# An antibody Fv against xanthine-guanine phosphoribosyltransferase

The target is xanthine-guanine phosphoribosyltransferase from Agrobacterium fabrum, a purine salvage enzyme. All structures and binding outcomes here are computer predictions rather than measurements.

Target sequence: MSLPDKAFPVSWDQFHRDARALAWRLAGLDKEFRAIVCITRGGLVPAAIISRELNIRMIDTVCIATRHDYVNQGDTVLLKGVAPELTTDAGEGVLVVDDLTDTGKTALEVREMLPRAHFACVYAKPKGVPTIDTFVTEVSQDTWIYFPWDMGFTYQEPIAKGSRG

Starting design: VH: EVQLQQSGPELVKPGASVKMSCKASGYNFTDSAFNWVKQSHGKSLEWIGRIDARDGETFYNQKFKGKATLTVDKSSRTAHMELRSLTSADSALYFCVRHPYYKITVLRYWGQGTTVTVSS VL: DILLTQSPAILSVSPGERVSFSCRASQSIKIVLHWYQQRTNGSPRLVIKYAAFLESGIPSRFSGSGSGTDFTLSINSVESEDIADYYCQQSYTYPPTFGGGTKLEIK

Predicted complex (target, then binder):
């Protein structure tokens, strides 16, 4: 698979530095965070780094999928929500973490559960920027980001392919 | 398709109570939350409260505590609102509004409204 | 409660003109502001969610902008079917509240 016209490949070292830059920006806010909510799967790696850097021990996940039936095609389905205590005060004090915001659709779905939470991504595209509160690097909307967990010499398919899509 | 059918208009006397219904169709009733919204003579809309159909948990606007009572009936897939101690100030159009129980910010699917007229 | 102030109360425009609706919040609500259209004798219909995101099935002539306290809904070329009352609504702070509405008329 060839890279698209605008590619942004990210090594593990660079991703680690960028995630620490995000943590630094979050530490500079006049805010105390009681927990991280990681948007799976992309948020798992940056959340681990930010948790360590900001000394936030409470980490939860939120898992959202696209619904596929002929009546509601394109809707989202909540596969796993957040712990009820994190919804207190509509998510005030919660830090929501993802690797990238592209269109902002996923961020908005989570904000429907946690409207007062602070949303952070390592990378952002213009359409997604309005949906989040903090990010490190903005790239153009048509840039393809190759994350280190997806790379070898080229894009690597997941071992468990086929019906998982 | 998500549809909400609200009960018909009510003409009631001051001091009485009225109970209106909002019947849901189109998908799983227990995955829903139902909000109620008051609209007086084309004036701004006022949120009354919400009930989660899954467990019956309620959240009320403080302004409507003691005035409104929200319930759900899972077997008939119907949400209800009862207004008590009616006065002329309660004459309004009342909407029920459905959304998935976990999506608490957007009032997405609106019923047609139930008109309540309180006359002496 | 968060007060939402809509202005003007009435907008009168000719078909094909651009129109903008204003909503100001009494304190920051980030982007948690939604816009609804209500035609005469109809129910409110979601048009824009989260300040700027178009609801599925809404014509692309509708757009929204703003964050914090100042929000704008725009129609870039008004059509006769757009005659309606328009309301903003916040759900950042409990309880959810609505603006007083702006009526759109066609000259």
């Amino acid at each position: 698979m060839s890279l698209p016209d605008k590619a942004f490949p990210v090594s593990w070292d660079q991703f680690h530095r960028d995630a620490r830059a995000l943590a630094w920006r979050l530490a500079g806010l006049d805010k105390e965070f009681r927990a991280i909510v990681c948007i799976t799967r992309g948020g798992l790696v940056p959340a681990a780094i930010i948790s360590r850097e900001l000394n936030i021990r409470m980490i939860d996940t939120v898992c959202i999928a696209t619904r596929h039936d002929y009546v509601n095609q394109g809707d989202t389905v909540l596969l796993k929500g957040v712990a009820p205590e994190l919804t207190t005060d509509a998510g005030e004090g919660v830090l929501v973490v993802d690797d990238l915001t592209d269109t902002g659709k996923t961020a908005l779905e989570v904000r429907e559960m946690l409207p007062r939470a602070h949303f952070a991504c390592v990378y952002a595209k213009p359409k997604g920027v309005p949906t989040i509160d903090t990010f490190v690097t903005e790239v153009s909307q048509d840039t393809w980001i190759y994350f280190p967990w997806d790379m070898g010499f080229t894009y690597q398919e997941p071992i468990a392919k086929g019906s998982r899509g | 398709e998500v549809q909400l059918q609200q009960s018909g208009p009510e003409l009631v006397k001051p001091g009485a109570s009225v109970k209106m219904s909002c019947k849901a169709s189109g998908y799983n009733f227990t995955d829903s939350a139902f909000n109620w919204v008051k609209q007086s003579h084309g004036k701004s809309l006022e949120w009354i409260g919400r009930i989660d159909a899954r467990d019956g948990e309620t959240f009320y606007n403080q302004k409507f505590k003691g005035k409104a009572t929200l319930t759900v009936d899972k077997s008939s897939r119907t949400a209800h609102m009862e207004l008590r101690s009616l006065t002329s100030a309660d004459s309004a159009l009342y909407f029920c509004v459905r959304h998935p129980y976990y999506k608490i910010t957007v009032l997405r699917y609106w019923g047609q409204g139930t008109t309540v007229t309180v006359s002496s | 409660d968060i007060l939402l102030t809509q202005s003007p109360a009435i907008l009168s425009v000719s078909p094909g003109e651009r129109v903008s609706f204003s909503c100001r919040a009494s304190q920051s609500i980030k982007i948690v502001l939604h816009w609804y259209q209500q035609r005469t004798n109809g129910s409110p219909r979601l048009v824009i969610k989260y300040a700027a995101f178009l609801e599925s099935g809404i014509p692309s002539r509708f757009s929204g902008s703003g964050s914090g306290t100042d929000f704008t809904l725009s129609i870039n070329s008004v059509e006769s079917e757009d005659i309606a009352d328009y309301y903003c609504q916040q759900s950042y702070t409990y309880p959810p509240t609505f603006g007083g509405g702006t009526k759109l008329e066609i000259k």

Residues are numbered sequentially along each chain. The starting Fv sits against the target's helix running from Leu108 to Met113 and the loop that follows. In CDR-H3, heavy-chain Tyr102 through Thr105 cover this stretch, while heavy-chain Lys103 and Arg108 form salt bridges with the target's Glu109 and Glu112, respectively. The light-chain loops reach the target's Leu108, Arg111, Pro115, Arg116 and Asp133. Each mutant is compared with the baseline, the best design so far.

## CDR-L3 and CDR-H3

The predicted consequence of light-chain Ser91 to Gly with Pro96 to Val is stronger binding. Position 91 only grazes the target's Pro115 before and after, position 96 has no steady contact, and light-chain Thr93 loses its hydrogen bond to the target's Arg116. The contacts do not explain the gain, though either edit could alter how CDR-L3 bends. Both enter the baseline.

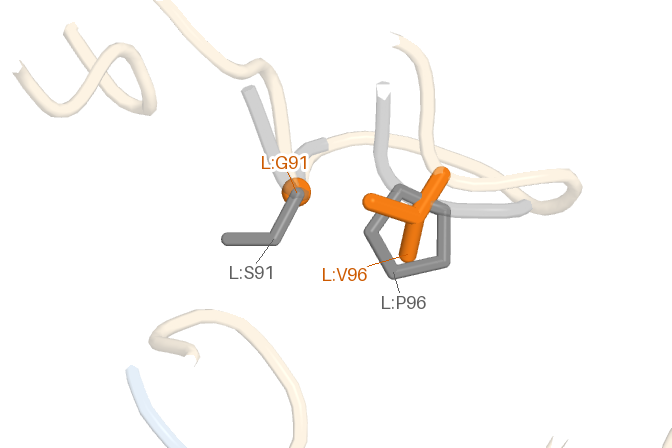
Light-chain Ser91 to Gly and Pro96 to Val, with old side chains gray and new ones orange; target residues, blue in other close-ups, are too distant to be drawn. Only one of the repeated predictions is pictured each time, with dashes for its possible hydrogen bonds; the discussion ignores those that don't recur across predictions.

The complex bearing heavy-chain Tyr102 to Ile is likely far looser than the baseline. The tyrosine rests against the target's Leu78, whereas the mutant has no reliable docked position. Isoleucine is hydrophobic but shorter and branched, so the ring's reach or flat face probably matters. Tyr102 stays.

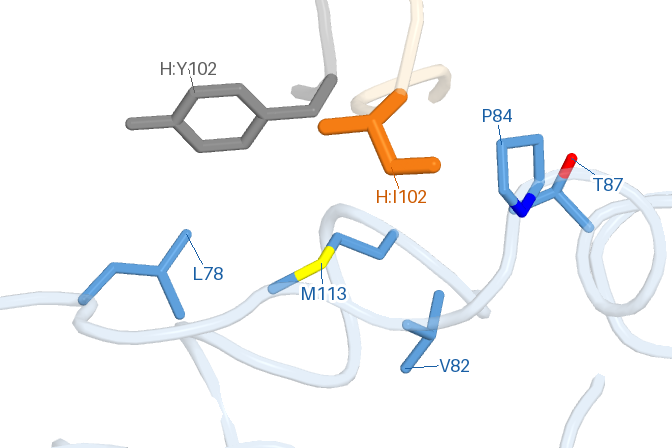
Heavy-chain Tyr102 to Ile, with the target's Leu78, Val82, Pro84, Thr87 and Met113.

## Around the target's Pro115

Modeling suggests that, upon heavy-chain Arg108 to Asn with light-chain Val32 to Leu, the binder loses affinity. Heavy-chain position 108 has no steady contact in either this baseline or the mutant. In CDR-L1, the leucine keeps valine's contact with the target's Pro115 and also reaches Arg111.

Heavy-chain Ile104 gains a backbone hydrogen bond to the target's Glu112, but light-chain Tyr50 loses its hold on the target's Arg111 and the Glu112 backbone, and light-chain Tyr92 leaves Pro115. The larger leucine may displace its neighbors, though its effect is not isolated. Neither edit is kept.

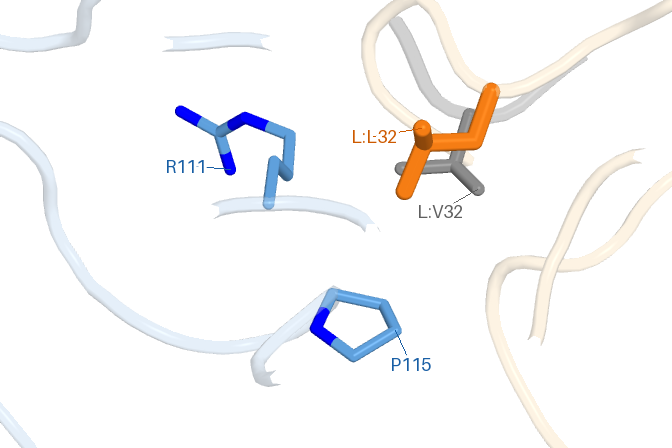
Light-chain Val32 to Leu, with the target's Arg111 and Pro115.

If heavy-chain Tyr27 to Met and light-chain Tyr92 to His are introduced, the predicted verdict is impaired binding. Position 27, in CDR-H1, makes no steady contact either way. Tyr92 lies against the target's Pro115 and Arg116, while histidine keeps only Arg116, and light-chain Thr93 regains its hydrogen bond to that arginine. The smaller, more polar ring may cover proline less well, although the heavy-chain edit could also contribute. The baseline stands.

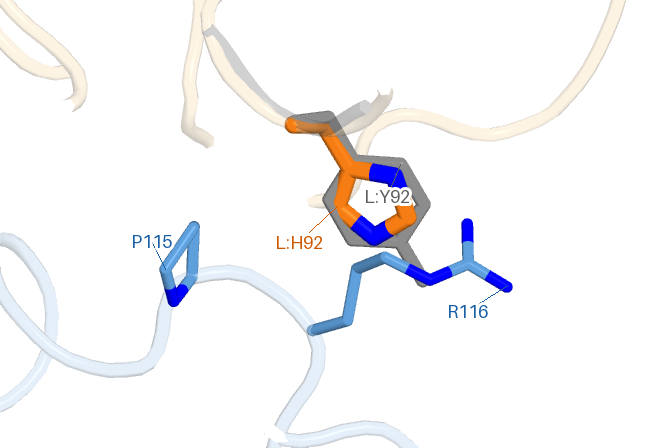
Light-chain Tyr92 to His, with the target's Pro115 and Arg116.

## Around the target's Glu112

Evaluation of light-chain Tyr50 to Glu places it far below the baseline in predicted binding. This CDR-L2 tyrosine lies across the target's Leu108, Arg111 and Glu112 and hydrogen-bonds to the Glu112 backbone. With glutamate, no dependable complex emerges. Removing the ring and putting a negative charge beside Glu112 plausibly outweighs any attraction to Arg111, and the edit is dropped.

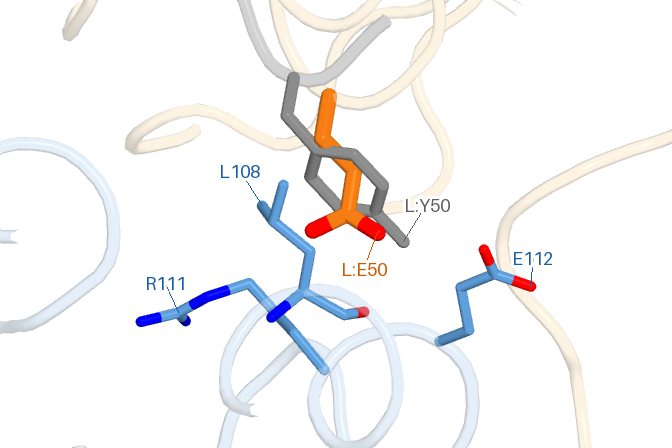
Light-chain Tyr50 to Glu, with the target's Leu108, Arg111 and Glu112.

The expected consequence of heavy-chain Thr105 to His is much weaker binding. Threonine fits against the target's Glu112 and Pro115, and the mutant cannot be placed with confidence. An imidazole ring is probably too bulky for this spot, so Thr105 remains.

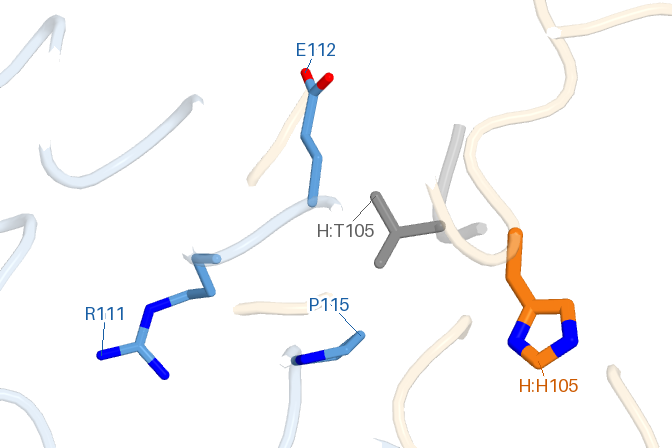
Heavy-chain Thr105 to His, with the target's Arg111, Glu112 and Pro115.

## Light-chain Lys30 and the CDR-H3 loop

The complex bearing heavy-chain Tyr109 to Leu and light-chain Lys30 to Ser is likely much looser than the baseline. Tyr109 has no steady target contact. Lys30, in CDR-L1, forms a salt bridge with the target's Asp133 and a hydrogen bond to the Ala117 backbone, despite the nearby positive charges of the target's Lys31 and Arg111.

The mutant's placement is uncertain. A short, neutral serine cannot replace the salt bridge, but losing Tyr109 might also disturb the base of CDR-H3. Both edits are set aside.

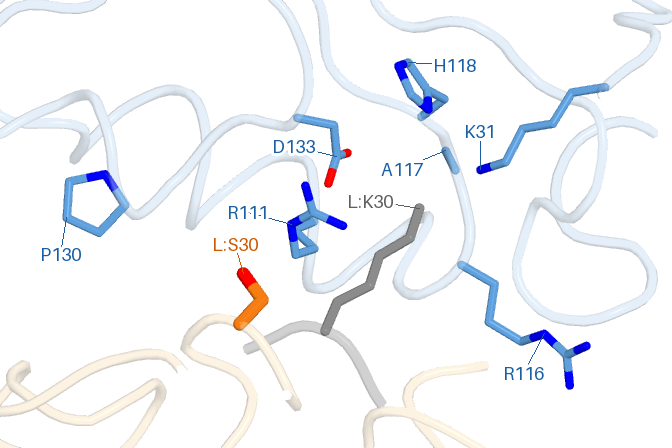
Light-chain Lys30 to Ser, with the target's Lys31, Arg111, Arg116, Ala117, His118, Pro130 and Asp133.

Modeling suggests that, upon heavy-chain Ile104 to Pro with light-chain Thr93 to Asp, the binder loses much of its affinity. Ile104 touches the target's Pro115 and makes a backbone-to-backbone hydrogen bond with Glu112, while Thr93 only brushes the target's Asp89 and Arg116. No convincing arrangement is found for the mutant. Proline lacks an amide hydrogen and constrains the backbone, and aspartate adds charge near Asp89, so either could be responsible. Neither is retained.

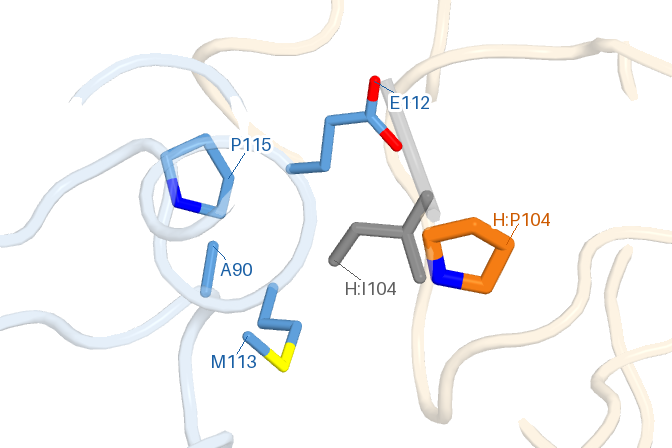
Heavy-chain Ile104 to Pro, with the target's Ala90, Glu112, Met113 and Pro115.

If heavy-chain Ile104 to Val is introduced with light-chain Lys30 to Ser, the computed verdict is severe impairment. This mutant also lacks a trustworthy pose. Valine could in principle keep the backbone bond to the target's Glu112, with less reach toward Pro115, while serine again removes the charge that pairs with the target's Asp133. Suspicion falls on Lys30 to Ser, shared by both poor mutants, but it is never tested alone. The baseline is unchanged.

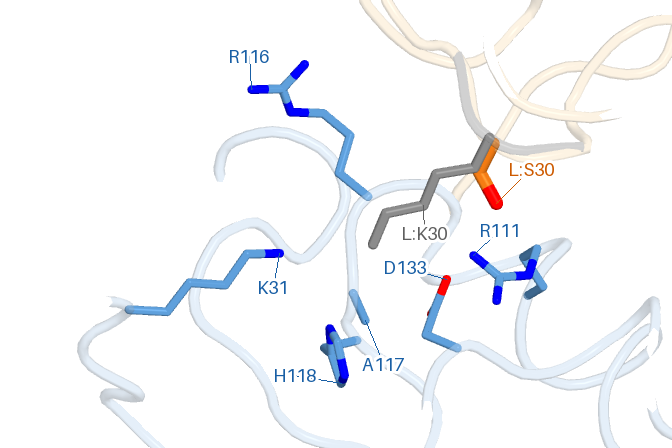
Light-chain Lys30 to Ser, laid onto the earlier design's pose, with the target's Lys31, Arg111, Arg116, Ala117, His118 and Asp133.

## Along the target's helix

Evaluation of light-chain Tyr50 to Phe places it above the baseline in predicted binding. The ring still covers the target's Leu108, Arg111 and Glu112. The hydrogen bond to the Glu112 backbone disappears, as does the contact between light-chain Ile31 and the target's Thr131. Together with the glutamate result, this suggests that the ring does the useful work, and the hydroxyl may cost more to bury than its bond repays. Phe50 joins the baseline.

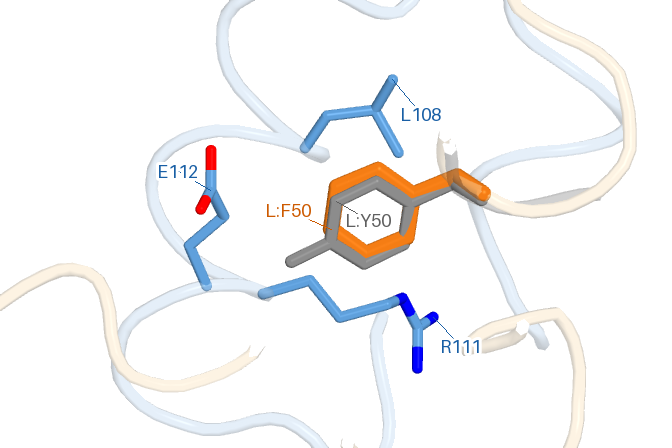
Light-chain Tyr50 to Phe, with the target's Leu108, Arg111 and Glu112.

The predicted consequence of heavy-chain Val106 to Ile is essentially preserved binding. Valine skims the target's Glu112, and isoleucine settles against it. Heavy-chain Lys103 adds a salt bridge to that glutamate, and heavy-chain Ile104 reaches the target's Ala90 and Met113. These extra contacts bring no clear benefit, so the edit is not carried forward.

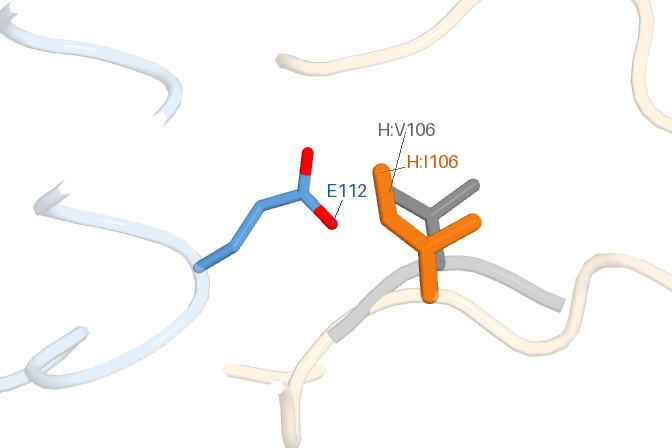
Heavy-chain Val106 to Ile, with the target's Glu112.

The complex bearing heavy-chain Glu57 to Lys and Val106 to Gly is likely tighter than the baseline. Position 57, in CDR-H2, has no steady contact with either charge, and glycine, like valine, scarcely meets the target's Glu112. The gains lie nearby: heavy-chain Tyr102 and Thr105 hydrogen-bond to the target's Glu109 and Glu112, respectively, and heavy-chain Ile104 touches the target's Ala90. Glycine may let CDR-H3 settle, or the charge reversal may act at a distance. The pair enters the baseline together.

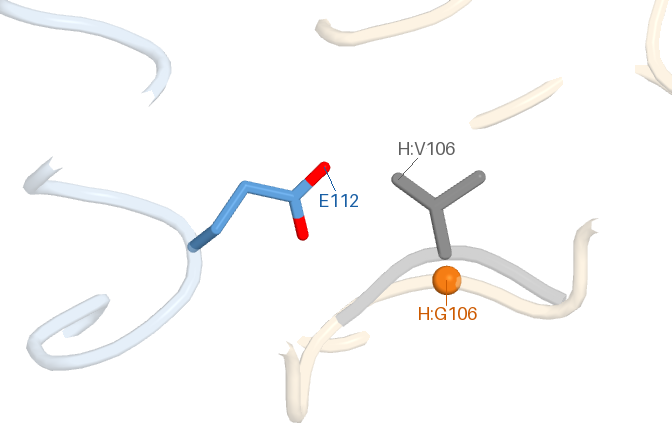
Heavy-chain Val106 to Gly, with the target's Glu112.

## The light-chain aromatic residues

Modeling suggests that, upon light-chain Phe53 to Leu with Tyr92 to Pro, the binder's affinity falls steeply. Phe53, in CDR-L2, rests on the target's Leu108 and Thr131, and Tyr92 covers the target's Pro115 and Arg116. The mutant has no well-defined binding position. Both sites lose a ring and proline may reshape CDR-L3, but these effects cannot be separated. The baseline keeps both aromatics.

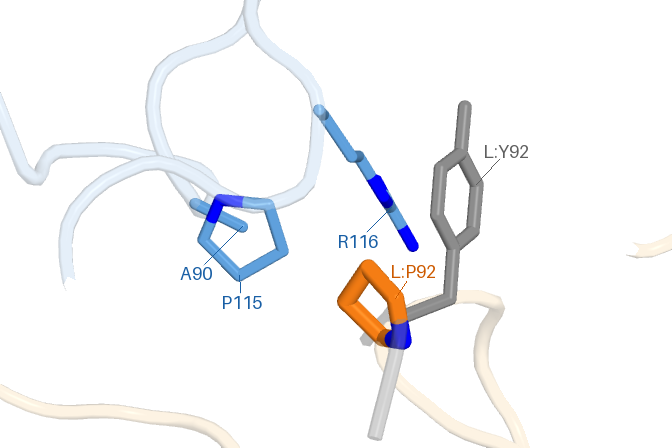
Light-chain Tyr92 to Pro, with the target's Ala90, Pro115 and Arg116.

If light-chain Val32 to Tyr and Phe50 to Leu are introduced, the predicted verdict is major impairment. Val32 meets the target's Pro115, and Phe50 spans the target's Leu108, Arg111 and Glu112, whereas the mutant does not dock convincingly. Tyrosine may crowd position 32, as suspected for leucine, and position 50 loses its flat face. Either could account for the result, and neither edit is kept.

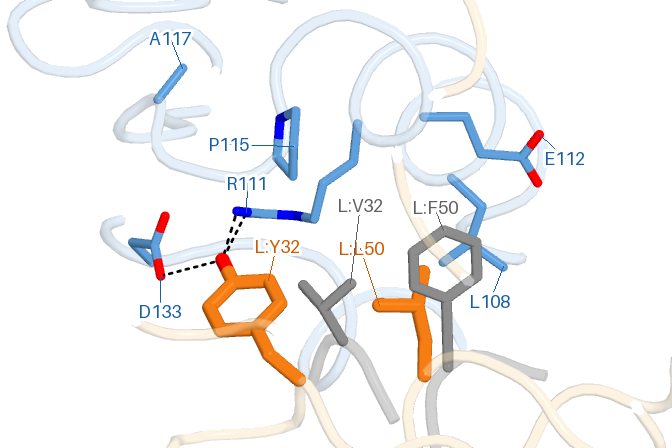
Light-chain Val32 to Tyr and Phe50 to Leu, with the target's Leu108, Arg111, Glu112, Pro115, Ala117 and Asp133.

Evaluation of light-chain Tyr92 to Asp places it far below the baseline in predicted binding. Aspartate might seem a natural partner for the target's Arg116, yet no reliable complex forms. This isolated edit suggests that the ring's packing against the target's Pro115 and Arg116 matters more than a complementary charge, consistent with the histidine and proline mutants. Tyr92 stays.

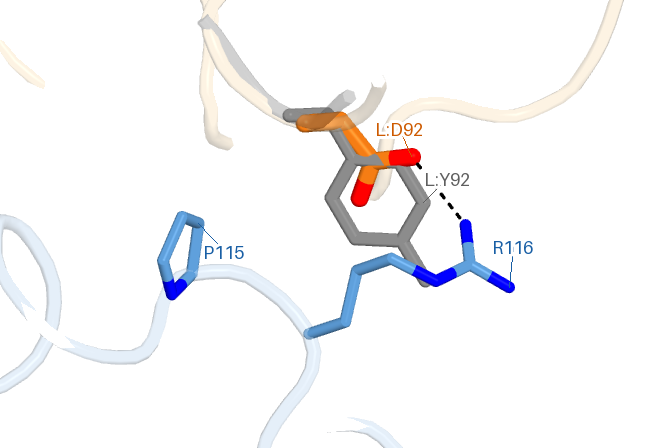
Light-chain Tyr92 to Asp, with the target's Pro115 and Arg116.

## What the target wants

The best design carries heavy-chain Glu57 to Lys and Val106 to Gly, plus light-chain Tyr50 to Phe, Ser91 to Gly and Pro96 to Val. It is predicted to bind far better than the start, with a confidently modeled interface.

Final design: VH: EVQLQQSGPELVKPGASVKMSCKASGYNFTDSAFNWVKQSHGKSLEWIGRIDARDGKTFYNQKFKGKATLTVDKSSRTAHMELRSLTSADSALYFCVRHPYYKITGLRYWGQGTTVTVSS VL: DILLTQSPAILSVSPGERVSFSCRASQSIKIVLHWYQQRTNGSPRLVIKFAAFLESGIPSRFSGSGSGTDFTLSINSVESEDIADYYCQQGYTYPVTFGGGTKLEIK

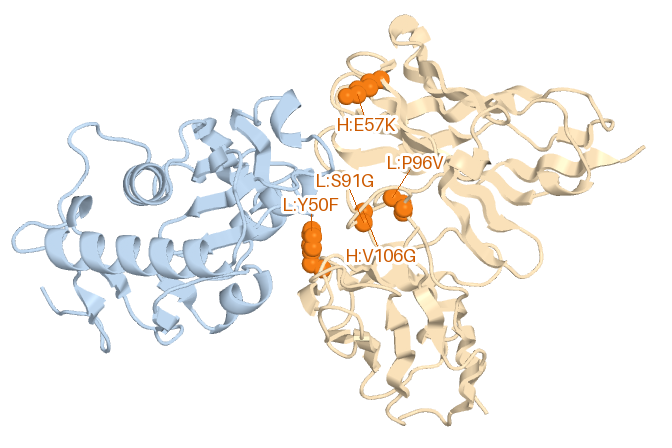
The final complex, with the target pale blue, the binder pale orange and side chains that differ from the start as orange spheres.

The predictions favor aromatic rings at three sites: heavy-chain Tyr102 against the target's Leu78 and Met113, light-chain Phe50 across the target's Leu108, Arg111 and Glu112, and light-chain Tyr92 over the target's Pro115 and Arg116. They also favor compact heavy-chain Thr105 beside the target's Glu112.

Support is less direct for hydrophobic heavy-chain Ile104, small light-chain Val32, aromatic light-chain Phe53 and positively charged light-chain Lys30, which change only in pairs. Heavy-chain Lys103 keeps its salt bridge to the target's Glu109 but is untested. Glycines at heavy-chain 106 and light-chain 91 appear helpful alongside their partner edits.

The predictions disfavor acids in place of the light-chain rings at 50 and 92, isoleucine at heavy-chain 102, added bulk at heavy-chain 105 and possibly light-chain 32, and perhaps proline at contacting loop positions. Extra contacts alone do not ensure better predicted binding.